# A nanobody against a Flavobacterium receiver domain

A glutamate carries the only charged side chain in a patch of helices and loops on a CheY-like receiver domain from Flavobacterium. That domain was the target for a nanobody whose mutations were tried in successive candidates, each built on and compared with the best design so far. All structures were computed, so every effect on binding is a prediction and not a measurement.

Target: MKDPKLLFYLDDDRDDLTFFKDAAAQLGHLVTTYTNAPDLMLDLNLAAEKPHAIFLDVHMPLVNGEEILAVLKQSNDWKNIPVVMISGAYPKKLVKQYTDSGADYLMKKRSTMPDLKTAIDEALQSLPMTSV

Starting nanobody: QVQLQESGGGLVQAGGSLRLSCAASGSTFSIYAIGWYRQAPGKEREFVAGIYFPGVILYADSVKGRFTISRDNDTVYLQMNSLKPEDTAVYYCAASRWGSLRLLEAVDYWGQGTQVTVSS

Predicted starting complex, target first:
Amino acid sequence: MKDPKLLFYLDDDRDDLTFFKDAAAQLGHLVTTYTNAPDLMLDLNLAAEKPHAIFLDVHMPLVNGEEILAVLKQSNDWKNIPVVMISGAYPKKLVKQYTDSGADYLMKKRSTMPDLKTAIDEALQSLPMTSV
Amino acid sequence: QVQLQESGGGLVQAGGSLRLSCAASGSTFSIYAIGWYRQAPGKEREFVAGIYFPGVILYADSVKGRFTISRDNDTVYLQMNSLKPEDTAVYYCAASRWGSLRLLEAVDYWGQGTQVTVSS
């Protein structure tokens, strides 16, 4: 019952990128990981096939996740790609802020493989359809 | 290396207009985002507007509807209409290769600044 997805994940923590990629691979998904916004945007621009979803880490010292979310959601070419924010915590103010900026799902970080796999699966099941 | 040179600042009465220019030179092909910050006397620099690859434009809430950012090759423009005294500031061209333009510490290149003064 697997439906393979192409996922993009932006996080400046390489250990988090590897952990997520491994979890998603165990669910049958392909993940391209990025440590910076320019590389993500370049691949979105050149890719023949858009990702099913983009995962964005909230806590990146030199990369503002809210800015990236705004750039993605204001692009005519990319605004329909679902965006999942990833954070260790979600105070009510941040929930409102990201939801108002167009985030499609807010995912908590998980520290174990079973929990992370469950979180990814729940996030993907909650996303809207990407087709017209 | 990227060099940024602003021009077009000056004195204008409230309600008036100015157009700022930022000429970028050097290794400009590697710029993720380019735009404008401003700094009023006694205040911290604040983001005004930016153009992001692949052409997405973001504005600070305080200037939406009044300011328009645009780009022609390696020159970025800021058209400022309906100017208010609170728009008085030094305006800086800013660019980032890797980080977010909205984060001061992530800006890689700054211009020298151009003064905009809006009289009441």

Residues are numbered sequentially along each chain, with no antibody numbering scheme. Mutations always belong to the nanobody, which at the start had no reliably modelled position on the target.

## 1. S100->R/L103->S

The predicted outcome of S100->R/L103->S was a loss of binding. These CDR3 mutations added a positive charge and removed a hydrophobic side chain. Neither version docked convincingly, so contacts could not explain the loss, and the starting design was kept.

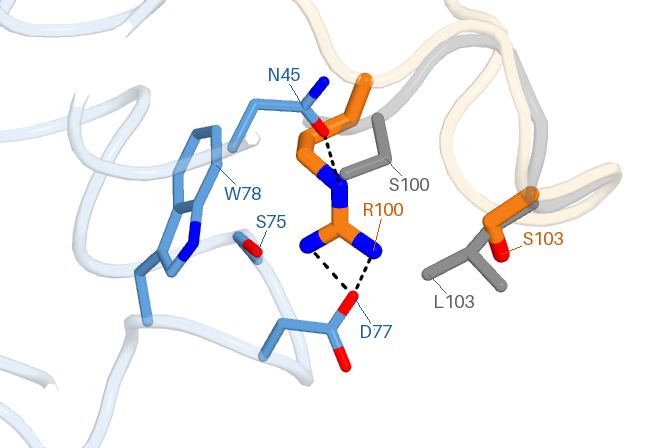
S100->R/L103->S near target N45, S75, D77 and W78, with the old binder overlaid on the new pose (old side chains gray, new ones orange, target blue). Dashes in these pictures mark polar contacts in a single prediction; the description keeps to bonds found in a majority of the models.

## 2. Y52->W/L103->D

Our calculations indicated that Y52->W/L103->D disfavored complex formation. CDR2 received a larger ring and CDR3 an acid in place of leucine. The placement remained uncertain, leaving the cause unknown, and both mutations were dropped.

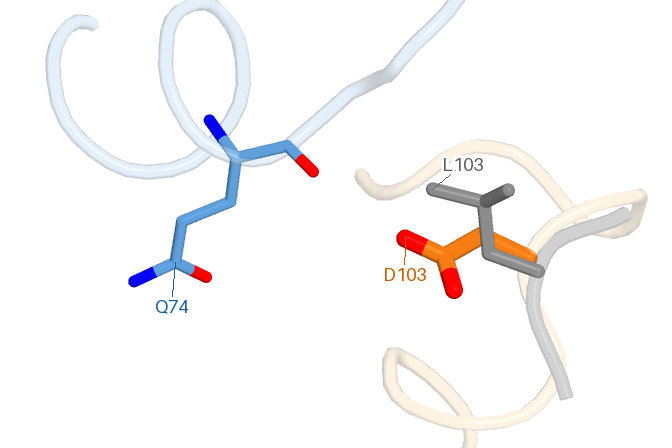
L103->D near target Q74, with the old binder overlaid on the new pose.

## 3. I57->T/R97->F/G99->M

Given I57->T/R97->F/G99->M, the model expected improved binding. A defined complex now emerged. In CDR3, F97 lay against target P38 and M99 against target M41, while T57 in CDR2 grazed target Q74. Methionine offers a flexible nonpolar chain where glycine has none, which plausibly suited this hydrophobic helix face, although no mutation was tested alone. All three were carried forward.

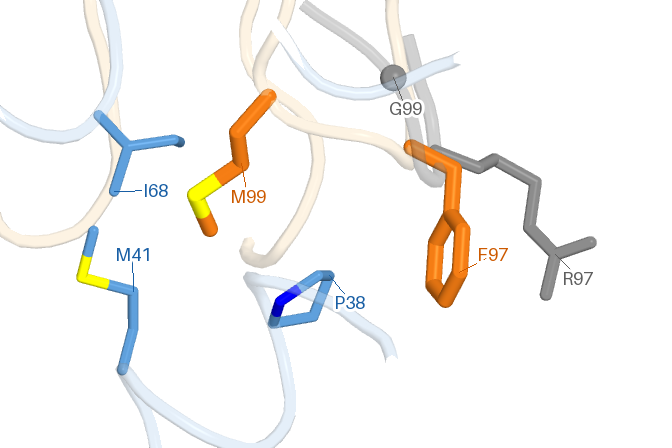
G99->M and R97->F near target P38, M41 and I68, with the old binder overlaid on the new pose.

## 4. F53->I/F97->R/L103->S

F53->I/F97->R/L103->S brought a large predicted loss of binding. F53 in CDR2 had covered target M41, L42 and N45, F97 had met P38, and L103 had rested on the target loop at V63 and N64. The candidate could no longer be placed reliably, perhaps because so much nonpolar surface went at once, and it was discarded.

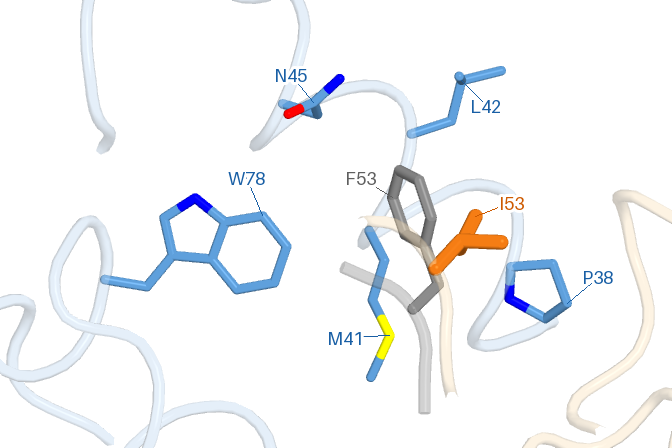
F53->I with target P38, M41, L42, N45 and W78.

## 5. F53->I/M99->L/R102->L

By our calculations, F53->I/M99->L/R102->L worked against complex formation. Nanobody F53 and M99 had both touched target M41, and R102 had lain along target E67, hydrogen bonding to it through the backbone. No dependable pose survived. The new side chains were all hydrophobic, which suggested that shape mattered as well as greasiness. None was kept.

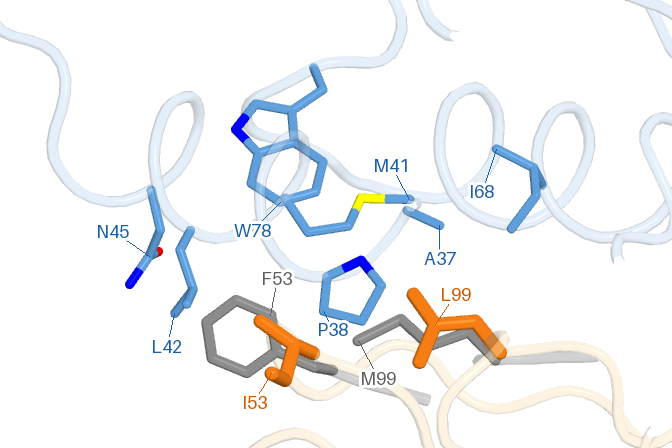
M99->L and F53->I with target A37, P38, M41, L42, N45, I68 and W78.

## 6. P54->I/L101->N/R102->Q

With P54->I/L101->N/R102->Q, the model expected greatly diminished binding. P54 in CDR2 had sat against target W78, and the backbones of L101 and R102 had hydrogen bonded to target E67. Such bonds need no particular side chain but do depend on loop shape, which may have shifted. The docking became uncertain and the candidate was set aside.

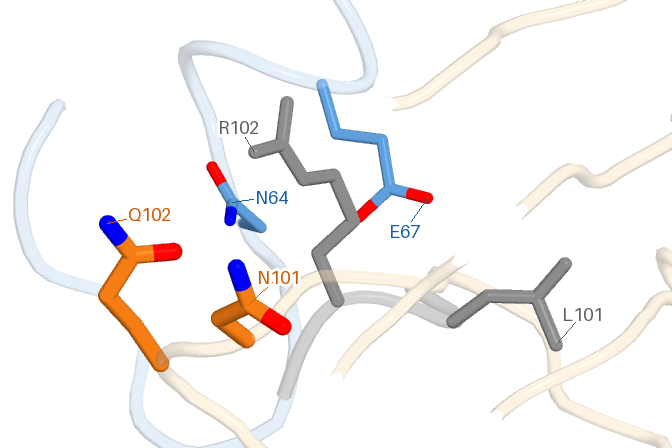
R102->Q and L101->N near target N64 and E67, with the variant overlaid on the earlier pose.

## 7. Y52->D/T57->V/F97->H

The computed outcome of Y52->D/T57->V/F97->H was a severe loss of binding. Y52 had hydrogen bonded to target E67 while leaning on both E67 and V71. Aspartate lacks the ring and would bring like charges together, a possible reason why no clear pose remained. The light touch of T57 on target Q74 and the contact of F97 with P38 were also in play. All three mutations were dropped.

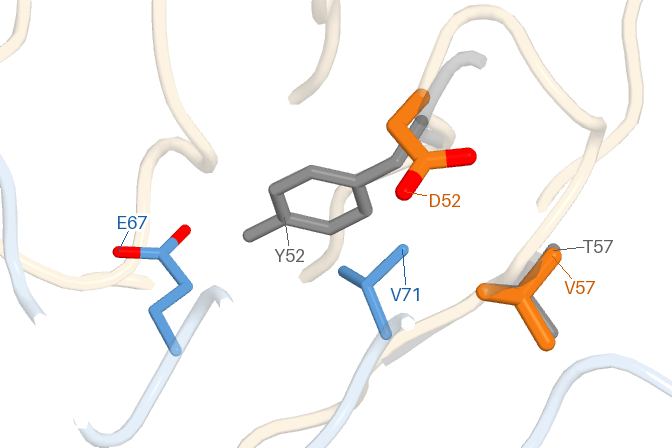
Y52->D and T57->V near target E67 and V71, with the variant overlaid on the earlier pose.

## 8. R102->F

Our calculations indicated that R102->F strongly favored complex formation. Arginine might seem the natural partner for target E67, but it had formed no salt bridge there. Phenylalanine kept the backbone hydrogen bond and the contact with E67, and also reached target N64. A flat, rigid ring probably fitted this surface better than a flexible charged chain.

The rest of the interface adjusted. Y32 in CDR1 gained target P38 and L42, and L58 in CDR2 gained V71. Meanwhile F97 drew back from P38, and S100 lost its contact with V63 and its hydrogen bond to the N64 backbone. This became the best design so far.

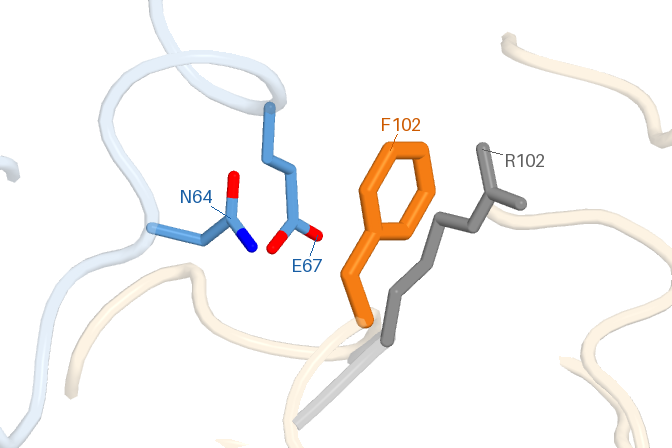
R102->F with target N64 and E67.

## 9. Y52->P/W98->F/S100->Y

Given Y52->P/W98->F/S100->Y, the model expected much weaker binding. Proline removed the tyrosine that engaged target E67 and V71, and phenylalanine shrank the ring that met target N36 and L62. Tyrosine replaced a small serine that hydrogen bonded to the L62 backbone. Any of these could have cost the candidate its defined pose, and it was abandoned.

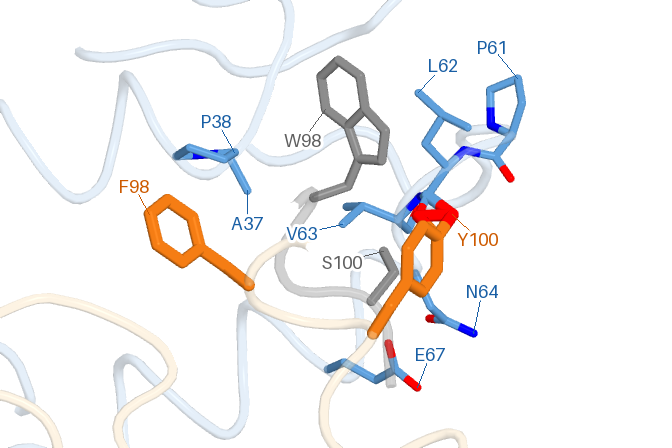
S100->Y and W98->F with target A37, P38, P61, L62, V63, N64 and E67.

## 10. S100->N/F102->G

S100->N/F102->G led to a steep predicted loss of binding. Glycine removed the ring from target N64 and E67 and probably loosened CDR3. Asparagine, though polar, may not have reproduced the bond from serine to the target L62 backbone. The model could not settle on a complex, and neither mutation was kept.

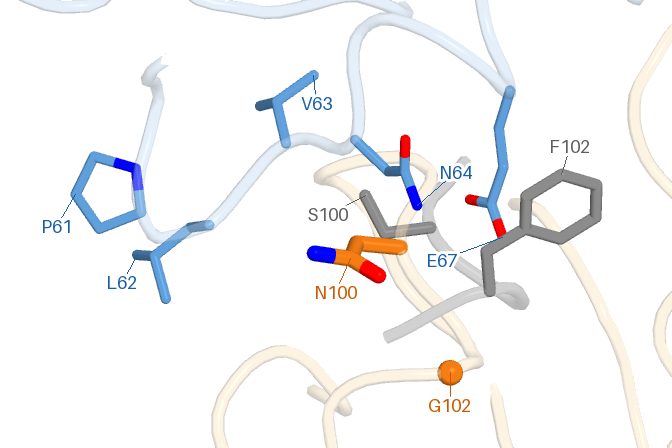
S100->N and F102->G with target P61, L62, V63, N64 and E67.

## 11. Y52->L/S100->I/F102->Y

In our calculations, Y52->L/S100->I/F102->Y strongly disfavored complex formation. The side chains at 52 and 100 lost the hydroxyls suited to bonding with target E67 and the L62 backbone, while the ring beside target N64 gained one. With the pose unresolved, tyrosine at 102 could not be judged separately. The candidate was discarded.

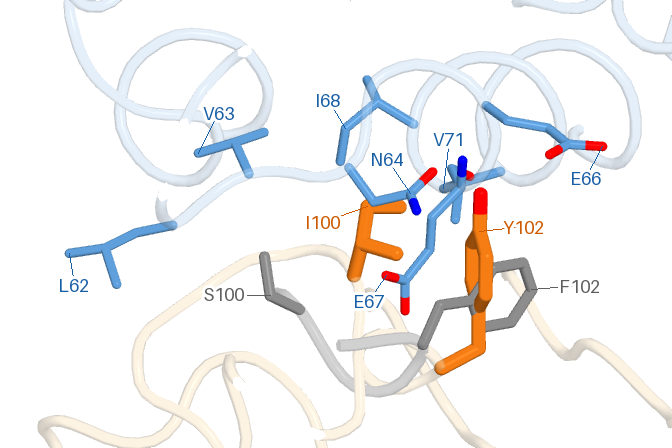
S100->I and F102->Y near target L62, V63, N64 and E67, with the variant overlaid on the earlier pose.

## 12. F53->I/M99->L/S100->L

For F53->I/M99->L/S100->L, the model expected sharply diminished binding. M99 had by now spread over target A37, P38 and M41, next to F53 on M41, L42 and N45. Branched replacements may have covered this helix less well, and leucine at 100 had no hydroxyl to offer the target L62 backbone. No trustworthy pose was found, and the mutations were dropped.

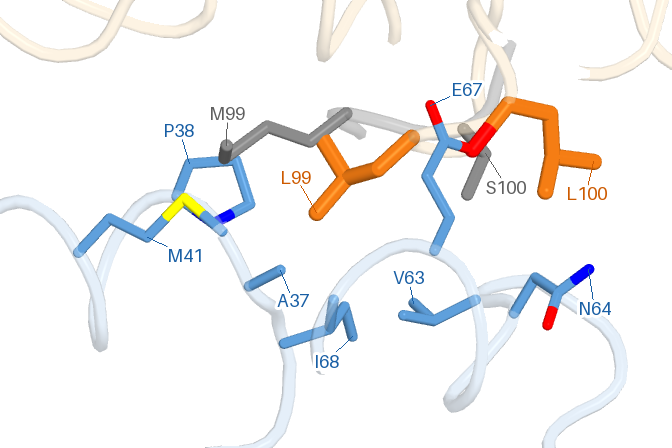
M99->L and S100->L with target A37, P38, M41, V63, N64, E67 and I68.

## 13. L103->R

The predicted outcome of L103->R was a loss of binding. Arginine kept leucine's contact with target N64 and also reached P61, hydrogen bonding to its backbone. Elsewhere F97 regained target P38 and S100 bonded to E67, but Y32 left P38 and L42. The new bonds may not have repaid that loss and the cost of confining a charged chain. Leucine stayed.

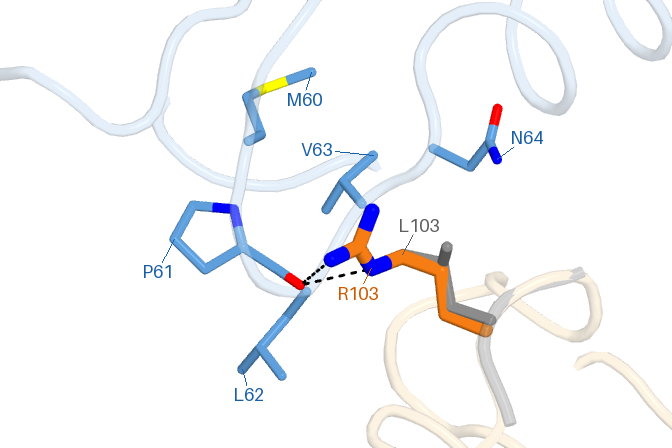
L103->R with target M60, P61, L62, V63 and N64.

## 14. I34->L/F97->R

Our calculations indicated that I34->L/F97->R favored complex formation. Position 34 in CDR1 had no persistent contact with the target in either form, and position 97 only brushed target P38 before and after. The contacts did not explain the gain, but the return to the original arginine suggested that a ring at 97 was dispensable by this stage. Both mutations were carried forward.

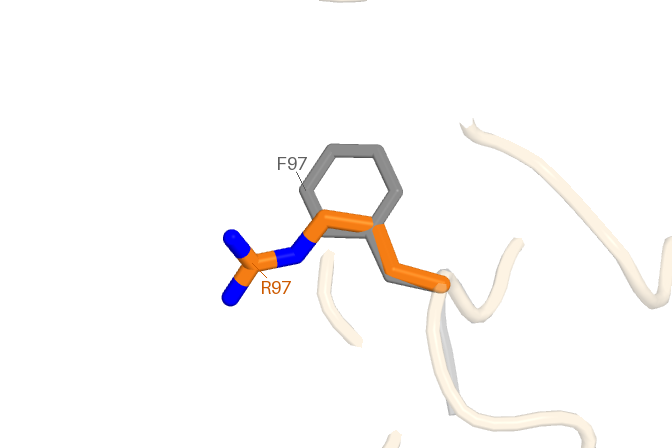
F97->R, with no target residue near enough to be drawn.

## 15. M99->L/F102->M/L103->S

Given M99->L/F102->M/L103->S, the model expected greatly diminished binding. L99 still met target A37, P38 and M41. M102 retained E67 and the backbone bond but lost N64, and S103 gave up leucine's hold on target L62 and N64, merely skimming P61 and E67.

W98 gained target L62 and S100 bonded to the N64 backbone, but in CDR2, F53 lost L42, P54 lost N45 and L58 lost V71. Poorer packing on the target loop may thus have unsettled the wider interface. The candidate was not kept.

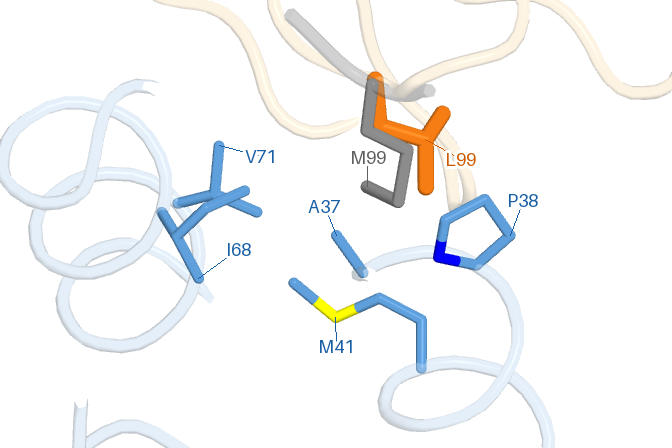
M99->L with target A37, P38, M41, I68 and V71.

## 16. G55->D/T57->L/L104->S

G55->D/T57->L/L104->S produced a predicted gain in binding. Position 55 in CDR2 and position 104 in CDR3 made no lasting target contact in either form, and L57 grazed target Q74 as threonine had. The contacts offered no explanation, though effects on loop shape or exposed surface were possible. All three mutations were kept.

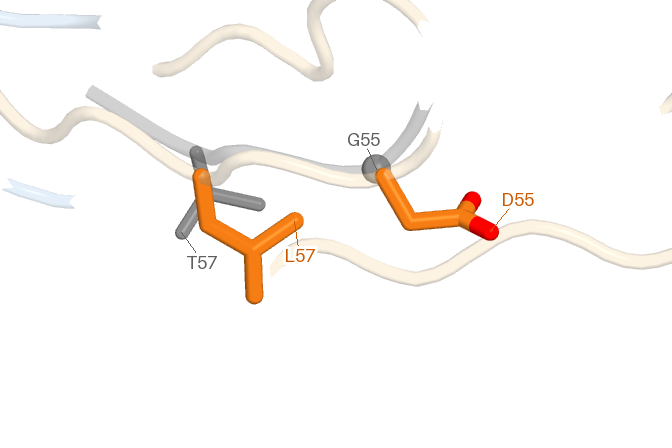
T57->L and G55->D, with no target residue near enough to be drawn.

## What this target wants from a binder

The last candidate was the best overall, with a confidently modelled interface and far better predicted binding than the start. It differed from the starting nanobody by I34->L/G55->D/I57->L/G99->M/R102->F/L104->S.

Final nanobody: QVQLQESGGGLVQAGGSLRLSCAASGSTFSIYALGWYRQAPGKEREFVAGIYFPDVLLYADSVKGRFTISRDNDTVYLQMNSLKPEDTAVYYCAASRWMSLFLSEAVDYWGQGTQVTVSS

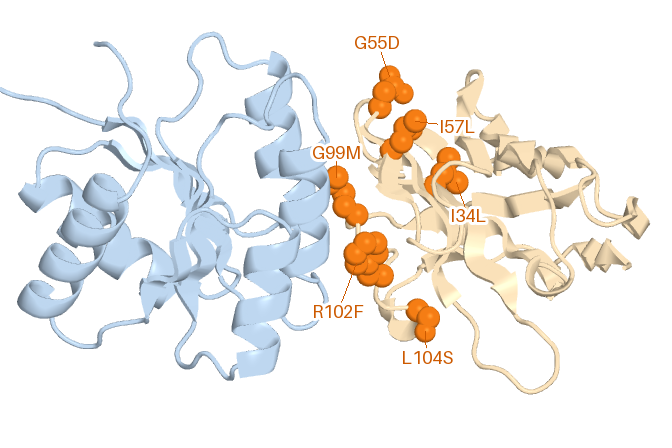
The final complex, with the target pale blue, the nanobody pale orange and the side chains that differ from the start as orange spheres.

The predictions favored surrounding target E67 with neutral partners: a tyrosine at nanobody position 52 to hydrogen bond to it, backbone bonds from 101 and 102, and a phenylalanine at 102 spanning N64 and E67. That phenylalanine was the only gain traced to a single mutation. Along the adjoining target loop, they favored a small hydroxyl side chain at 100 for the L62 backbone, with nonpolar L103 and A106 against L62.

The target helix face from A37 to N45 was best served by aromatic and nonpolar side chains, namely nanobody Y32, F53, W98 and M99, with P54 extending the contact to target W78. Nanobody V56 and L58 covered the stretch around target V71 and Q74.

The predictions argued against arginine at 102 or 103, even where it offered opposite charge or an extra hydrogen bond. They also discouraged replacing Y52, F53, M99 or S100, or shrinking F102 or L103, although that evidence came from combined mutations. New charged or polar side chains were accommodated at 55, 97 and 104, which had little or no contact with the target.